Notebook: editing a minibinder against a Streptomyces recombinase family protein

The binder covers a patch of the target that is rich in arginine, with a few greasy side chains between the charges and the tail end of the chain along one edge. The target is a recombinase family protein from Streptomyces, possibly one domain of it; recombinases cut and rejoin DNA. The binder is a 77-residue minibinder. Every structure and every binding outcome below is computed, and none has been measured.

Target sequence: MKTLLASTHLRPPARLGSRVTGGRPPALTAETPVQPTARIDTADLRARREADLDRALARLADAGTAVRVGRYSLVARHQDPTDRLAETQAMIHRRGWTAPITTFDEPGVRDPALRPQMARLFAALDADEIHGIVAVSQADICLLRDMYAHTLAILRARGGFLALARDEISS
Starting design: NSFFDLFTEEELKEMYREYAEVNGIEVNEERLEELVEIMKEAMKEVDEEQKEGKFTEFEYEDLFFDKFEERIEEFLQ

Computed backbone of the complex, before any changes:
């Protein structure tokens, strides 16, 4: 289905739960001739990520396959990644998963598909060496919602998932 | 209406904290409200240019980050 989309003229209050950004435009006036592009709601992004995760986990459970993940983070050149790696490790341990790959990229490349270590994880997913990627937060992937949604679509197309130690920021 | 109009100021502060964390930037909590205003100004500039038909929706997020990063570089000196 095409997402037509509304921008979210919003609406000052951020009390919208699952309101789709492709929701209803206000009544049209002569002052708004350009159709607004639909905005993706953060709650919708979390729901997409969780649905893809649940689907992948169900498939692996049906196959009796232990879940293997790539641990990923953005790490600035001068930064010690210890606390962020510990946060993802705690999640991986709690889920009973293993992490045969731990890697990172330096920040500065906004599109995850252009980052060398994320590309390595995509290749590992294609090779069935891992089944998903674990990061700390959406910021390790992309804070811009359209590009983040595109990354989720790439993972879904490859049968994979993204899991986050911290959920997407939402109102 | 920008991508960030759907967020409260506290959510914008949290987005900045996560941005700063992955970029290795120390967060000055006393100045977060100024930073939120910089985010909002960058969003408004890009939103106005989009409404004028100057670029497509696929360019929006890159242009926002370009404007945001320029502004915060001066702020973080």

In the starting design, helix 1 of the binder lies across target residues Leu74, Ala139, Leu143 and Ile169, and its Glu21 forms salt bridges with target Arg84 and Arg166. Helix 3 of the binder faces target Arg110, Leu144, Arg145 and Asp146. The loop at the binder's N-terminus reaches target Arg39 and Arg145. Each mutant is compared with the running best, which at the outset is this design.

1. Mutant 1 combines Phe3Leu, Leu6Glu, Gly24Asp and Glu57Pro. Phe3 and Leu6, in the N-terminal loop, only graze target Arg145. Gly24, in the loop after helix 1, lightly meets target Ala76 and Gln79, and Glu57, in helix 3, lightly meets target Thr37. For this four-edit variant, the predicted strength of binding shrinks greatly. The model cannot place the new residues reliably, so there are no new contacts to read. Proline tends to disrupt helices, which may contribute, but the edits came together and none can be singled out. The running best stays.

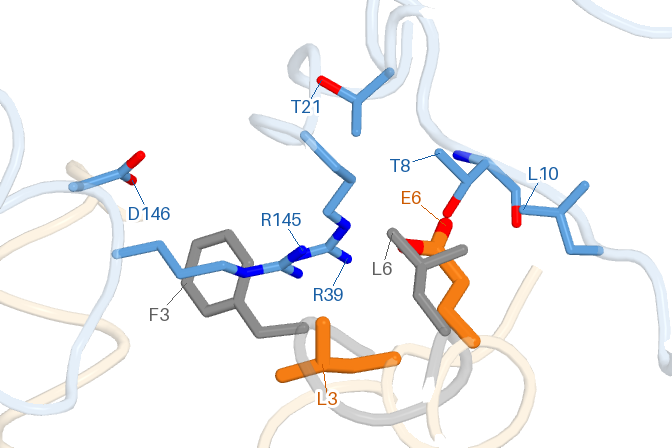
Close-up of Leu6Glu and Phe3Leu, with the variant laid onto the earlier design's pose: old side chains gray, new ones orange, and target residues, including Arg39, Arg145 and Asp146, blue. Each close-up shows one of several predicted models, with close polar atoms joined by dashes; only those that persist from model to model count as bonds in the text.

2. Mutant 2 combines Phe3Pro, Glu18Lys, Ile25Leu and Glu57Leu. Phe3 and Glu57 have the same slight contacts as before. Glu18, in helix 1, packs against target Ile169, while Ile25, in the loop after that helix, has no steady contact. Under these four edits, binding to the target is predicted to be far worse. Again the new residues have no dependable placement. Lys18 brings a positive charge to an arginine-rich surface, a possible cost, though the edits cannot be separated. The running best is unchanged.

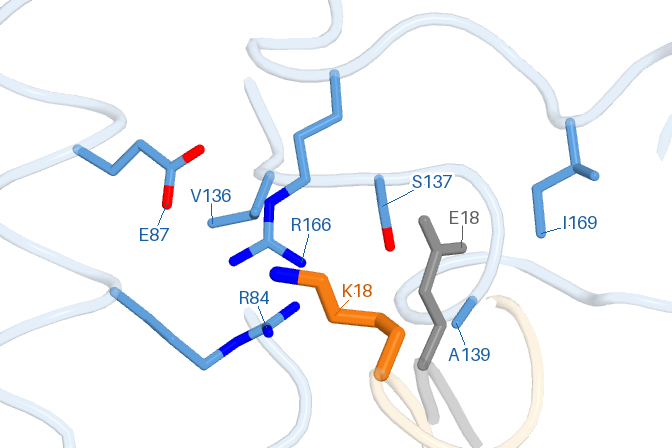
Close-up of Glu18Lys, with the variant laid onto the earlier design's pose, near target residues Arg84, Ala139, Arg166 and Ile169.

3. Mutant 3 is a single edit, Glu61Phe, in helix 3. Glu61 packs on target Leu144, and its side chain hydrogen-bonds to the backbone of target Arg145 and Asp146, although Asp146 also places a like charge nearby. By the model's reckoning, the Glu61Phe variant is a far weaker binder than the running best. Phe61 has no reliable position. A likely reason is that phenylalanine's side chain cannot form the hydrogen bonds that glutamate made. The edit is dropped.

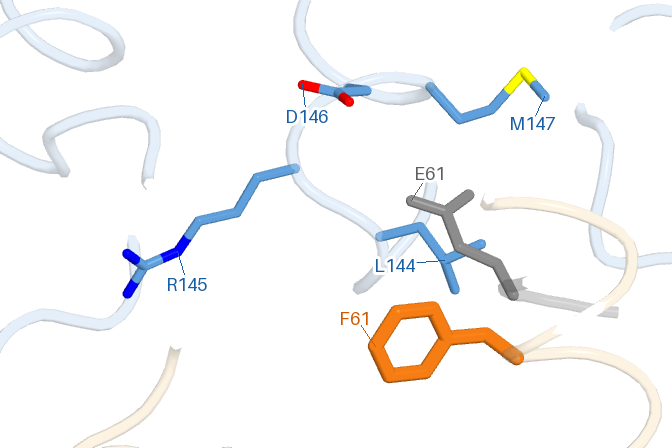
Close-up of Glu61Phe with target residues Leu144, Arg145, Asp146 and Met147.

4. Mutant 4 is Val22Thr, in helix 1. Val22 packs on target Leu74 and Ala139, a small greasy spot. Val22Thr is likely a setback, and a large one in the prediction. Thr22 still packs on the same two residues, but the binder's pose shifts. Threonine is close to valine in size but more polar, so it probably suits this spot less well; the contacts alone do not explain so large a drop. Val22 stays in the running best.

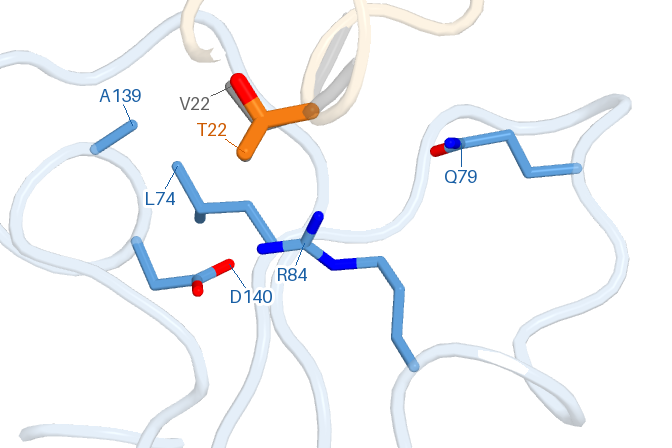
Close-up of Val22Thr with target residues Leu74, Gln79, Arg84, Ala139 and Asp140.

5. Mutant 5 returns to helix 3 with Glu61Arg. The old residue is the same Glu61, packed on target Leu144 and hydrogen-bonded to the backbone of target Arg145 and Asp146. Introduced into the binder, Glu61Arg gives an affinity that is, by prediction, badly compromised. The model finds no dependable position for Arg61. The new positive charge arrives beside target Arg145, which may repel it, even though Asp146 could attract it. The running best keeps Glu61.

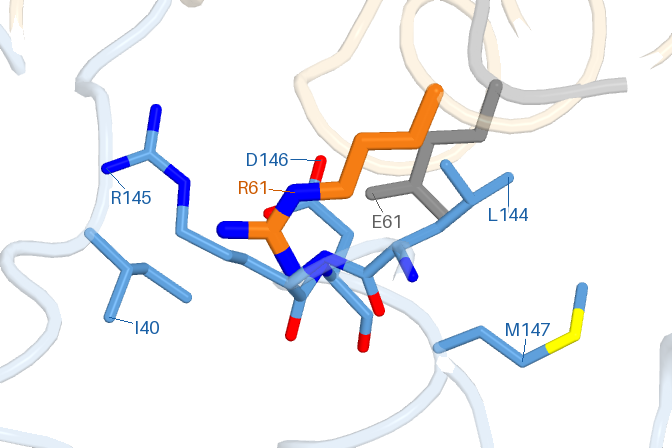
Close-up of Glu61Arg, with the variant laid onto the earlier design's pose, near target residues Leu144, Arg145 and Asp146.

6. Mutant 6 is Glu14Gln, in helix 1. Glu14 packs on target Ile169. For the Glu14Gln variant, the predicted strength of binding grows. Gln14 packs on the same isoleucine, and the pose shifts. Glutamine is nearly the same size but carries no charge, which may make it an easier neighbor for a greasy side chain. The edit is kept, and the running best now carries Gln14.

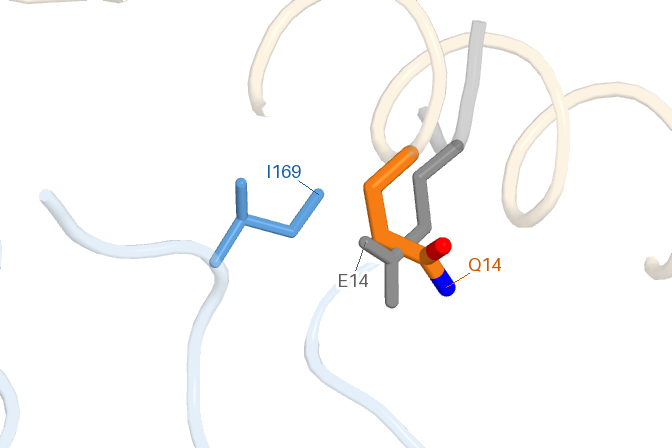
Close-up of Glu14Gln with target residue Ile169.

7. Mutant 7 combines Glu52Gly in helix 2 with Glu61Ser, Phe65Glu and Asp66Gln in helix 3. Glu52 has no steady contact. Glu61 now packs on target Arg145 as well as Leu144 and keeps its hydrogen bonds to the backbone of Arg145 and Asp146. Phe65 packs on target Arg110 and Leu144, and Asp66 forms a salt bridge with Arg110. Under this set, predicted binding is far worse. The pose shifts: Ser61 and Glu65 make only light contact, and Gln66 and Gly52 make none. Binder Tyr19 also leaves target Leu143, and Glu69 loses its salt bridge with Arg110. Losing acid and aromatic contacts together plausibly weakens this side, but no one edit can be blamed. All four are dropped.

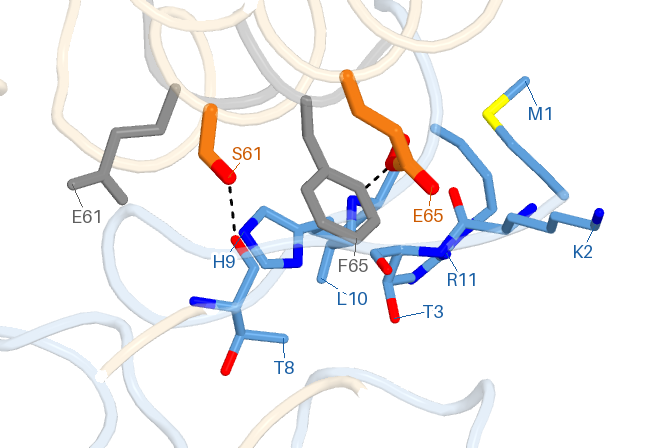
Close-up of Phe65Glu and Glu61Ser, with the old binder laid onto the new pose, near target residues Met1 to Thr3 and Thr8 to Arg11.

8. Mutant 8 is Phe3Met, in the N-terminal loop. In the running best, Phe3 has no steady contact with the target. By the model's reckoning, the Phe3Met variant is a stronger binder than the running best. Met3 does not touch the target either. The pose shifts, and binder Glu11 loses a hydrogen bond to the backbone of target Ser171. The contacts do not explain the gain. Met3 joins the running best.

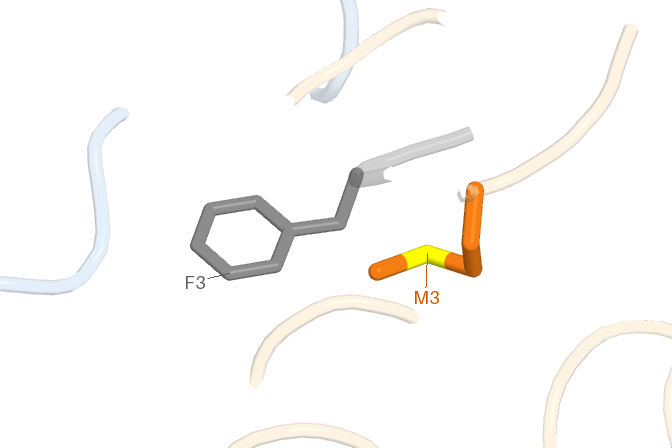
Close-up of Phe3Met, with the old binder laid onto the new pose and no target residue close enough to be drawn.

9. Mutant 9 combines Leu6Ser, Tyr60Gln, Glu61Met and Asp62Asn. Leu6 packs on target Ala38 and Arg39, and its backbone hydrogen-bonds to Arg145. Tyr60 has no steady contact. Glu61 holds its usual place, and Asp62 pairs with target Arg110 through a salt bridge and a backbone hydrogen bond. The combination is likely a setback, and the predicted loss is large. Ser6 hydrogen-bonds to Arg145, Met61 packs on Leu144, and Asn62 hydrogen-bonds to Arg110 and packs on Leu144, while Gln60 touches nothing. The pose shifts, and binder Glu18 loses its contacts with target Ala139. Met61 cannot replace the hydrogen bonds of Glu61, one possible reason among several. The running best stands.

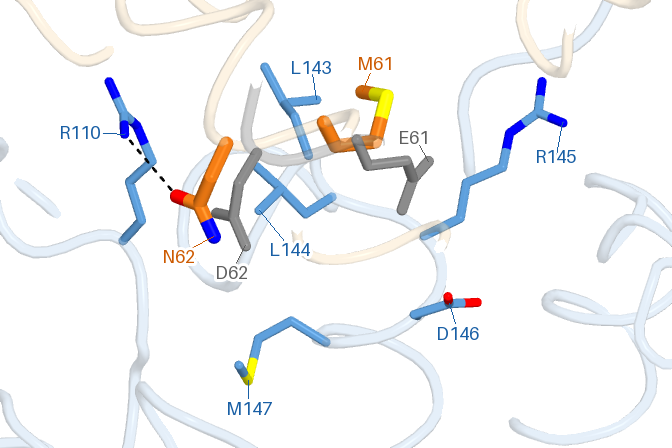
Close-up of Glu61Met and Asp62Asn with target residues Arg110, Leu144, Arg145 and Asp146.

10. Mutant 10 combines Glu18Asp and Val22Ile in helix 1 with Glu61Thr and Glu69Asp in helix 3. Glu18 packs on target Ala139 and Ile169 and hydrogen-bonds to the backbone of Ala139. Val22 packs on Leu74 and Ala139, Glu61 keeps its contacts at Leu144, Arg145 and Asp146, and Glu69 forms a salt bridge with Arg110. Introduced together, these edits give an affinity that is predicted to be severely compromised. None of the new side chains is placed reliably. Aspartate keeps glutamate's charge but is shorter, so it may reach less well; the share of each edit is unknown. None is carried forward.

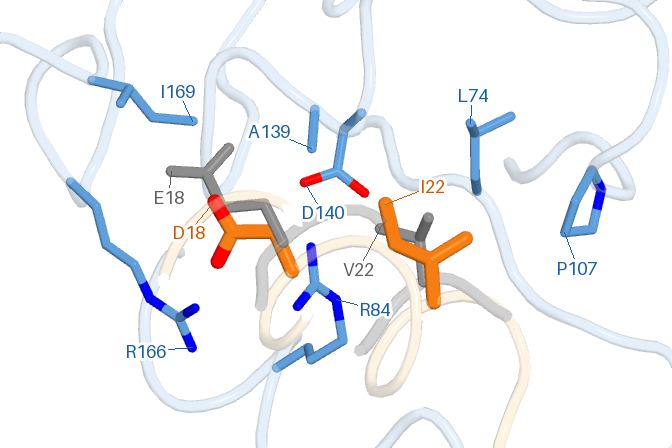
Close-up of Val22Ile and Glu18Asp with target residues Leu74, Arg84, Ala139 and Ile169.

11. Mutant 11 combines Asp5Gln and Phe7Tyr in the N-terminal loop, Asn28Asp in the loop after helix 1, and Asp62Thr in helix 3. Asp5 lightly meets target Arg39, Phe7 packs on Arg145, Asn28 touches nothing steadily, and Asp62 pairs with Arg110. For this variant, the predicted strength of binding grows. Tyr7 still packs on Arg145, and Thr62 makes light contact with Arg110 and Leu144. Gln5 and Asp28 have no steady contact. The pose shifts, and binder Glu18 now also packs on target Ser137. Binder Asp66 and Glu69 still pair with Arg110, which may be why losing Asp62 is tolerated. All four edits enter the running best, with no way to divide the credit.

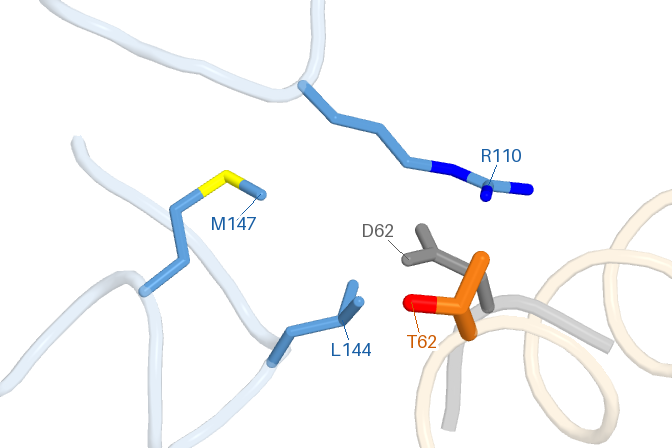
Close-up of Asp62Thr with target residues Arg110, Leu144 and Met147.

12. Mutant 12 is Glu61Thr alone. Glu61 packs on target Leu144 and Arg145 and hydrogen-bonds to the backbone of Arg145 and Asp146. Under Glu61Thr, binding to the target is predicted to be worse. Thr61 makes only slight contact with Asp146, the pose shifts, and binder Glu18 leaves Ser137. Threonine is shorter and uncharged, and probably cannot span the same contacts. Glu61 remains.

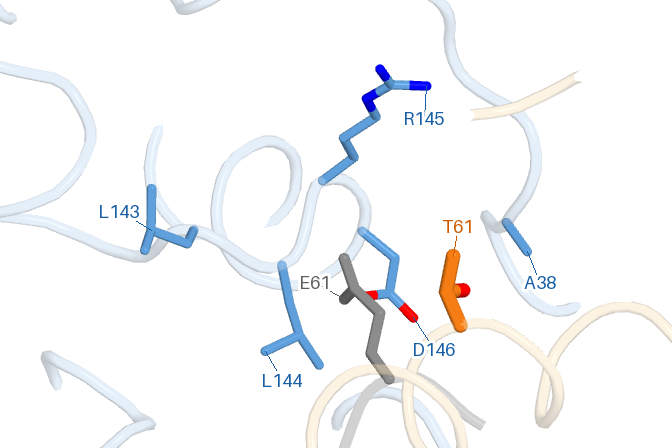
Close-up of Glu61Thr with target residues Ala38, Leu143, Leu144, Arg145 and Asp146.

13. Mutant 13 combines Tyr7Phe, Glu10Trp, Glu61Lys and Glu69Leu. Tyr7 packs on target Arg145, Glu10, in helix 1, packs on Ser171, Glu61 is placed as before, and Glu69 forms its salt bridge with Arg110. By the model's reckoning, this variant is a far weaker binder than the running best. The new residues have no trustworthy positions. The set removes acids that face target arginines, a plausible cost, but the edits cannot be told apart. The running best is untouched.

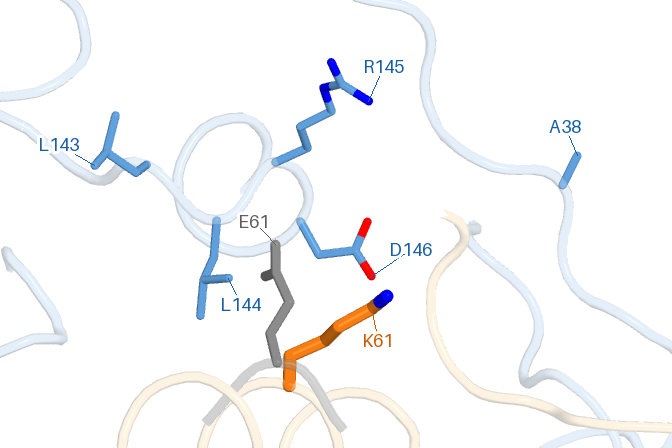
Close-up of Glu61Lys with target residues Ala38, Leu143, Leu144, Arg145 and Asp146.

14. Mutant 14 combines Phe4Val, Tyr7Ile, Tyr19Arg and Asp66Gly. Phe4 has no steady contact, Tyr7 packs on target Arg145, Tyr19, in helix 1, packs on Leu143, and Asp66 forms a salt bridge with Arg110. The set is likely a setback, with a large predicted loss. No new contact can be read with confidence. Glycine at 66 has no side chain to pair with Arg110, which may matter, but the other three edits could matter as much. None is kept.

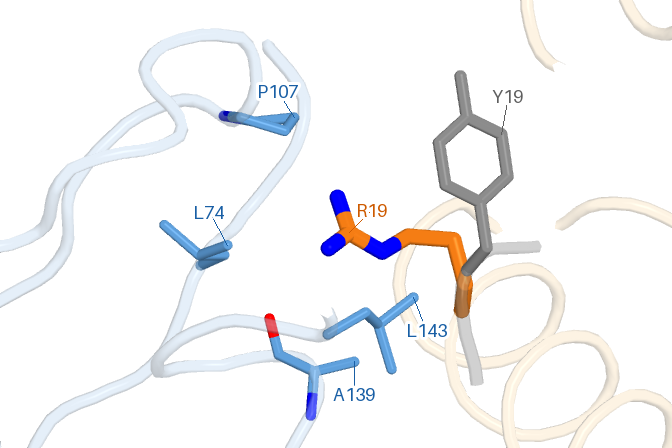
Close-up of Tyr19Arg, with the variant laid onto the earlier design's pose, near target residues Leu74, Pro107, Ala139 and Leu143.

15. Mutant 15 is Glu11Trp, in helix 1. Glu11 forms a salt bridge with target Arg145 and packs on Ile169, Ser170 and Ser171. Introduced into the binder, Glu11Trp gives an affinity that is predicted to be compromised. Trp11 packs on all four of those residues and hydrogen-bonds to the backbone of Ile169. Binder Met15 moves from Ile169 to Leu143, and Glu18 leaves Ser137. The new contacts perhaps do not repay the lost charge pairing with Arg145. Glu11 stays.

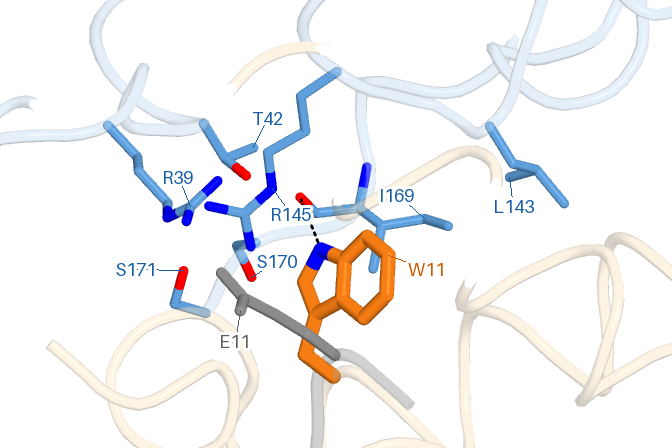
Close-up of Glu11Trp with target residues Arg39, Leu143, Arg145, Ile169, Ser170 and Ser171.

16. Mutant 16 is Glu30Asp, in helix 2. Glu30 has no steady contact with the target. For the Glu30Asp variant, the predicted strength of binding persists, about level with the running best. Asp30 makes no steady contact either. The two side chains share a charge and this one lies away from the interface, so little change is unsurprising. The edit is not carried forward.

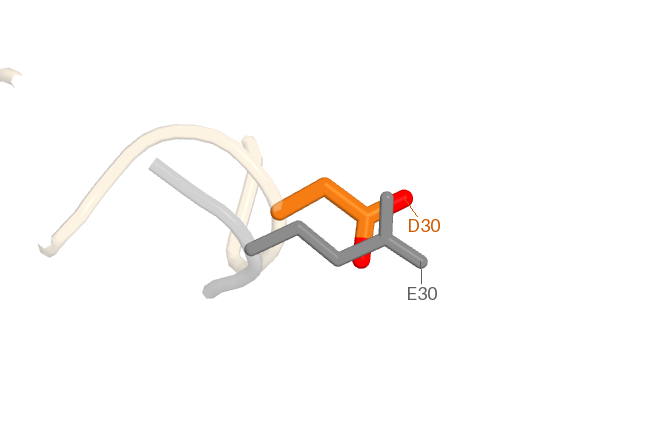
Close-up of Glu30Asp, with no target residue close enough to be drawn.

The overall best is therefore the design from mutant 11, carrying Phe3Met, Asp5Gln, Phe7Tyr, Glu14Gln, Asn28Asp and Asp62Thr. It is predicted to bind far better than the start.

Final design: NSMFQLYTEEELKQMYREYAEVNGIEVDEERLEELVEIMKEAMKEVDEEQKEGKFTEFEYETLFFDKFEERIEEFLQ

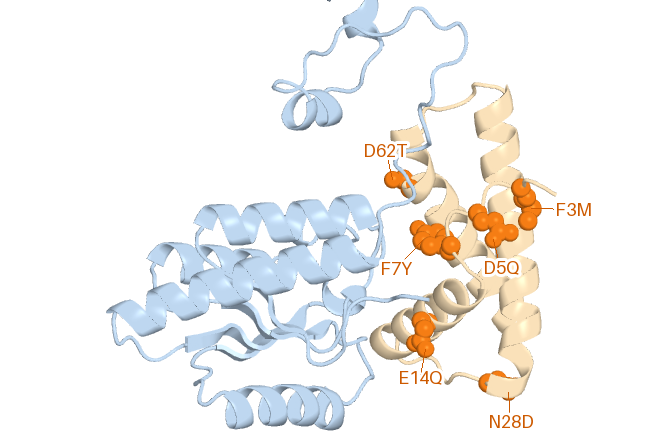
The whole final complex, target pale blue and binder pale orange, with the side chains that differ from the start as orange spheres.

What this target wants, as far as the predictions show, is acid opposite its arginines and modest greasy contacts between them. The clearest position is 61, where the predictions favor glutamate: phenylalanine, arginine and threonine each lose when tried alone, and serine, methionine and lysine appear only in losing sets. At 11, they favor glutamate over tryptophan, so more packing does not guarantee a better binder.

At 22, valine is favored over threonine; isoleucine was never tested alone. At 14, beside Ile169, uncharged glutamine is favored over glutamate, so acid is not wanted everywhere. Glu18, Asp66 and Glu69 look worth keeping, but their replacements were tried only in groups. Asp62 appears dispensable, at least alongside the other edits of mutant 11. An aromatic residue at 7 sits on Arg145 in the best design, though the choice of tyrosine over phenylalanine was never isolated.

The predictions advise against placing positive charge on this arginine-rich face, most clearly at 61. Away from the contacts, Glu30Asp is neutral, yet Phe3Met helps without touching the target, so such positions still deserve testing, preferably one edit at a time.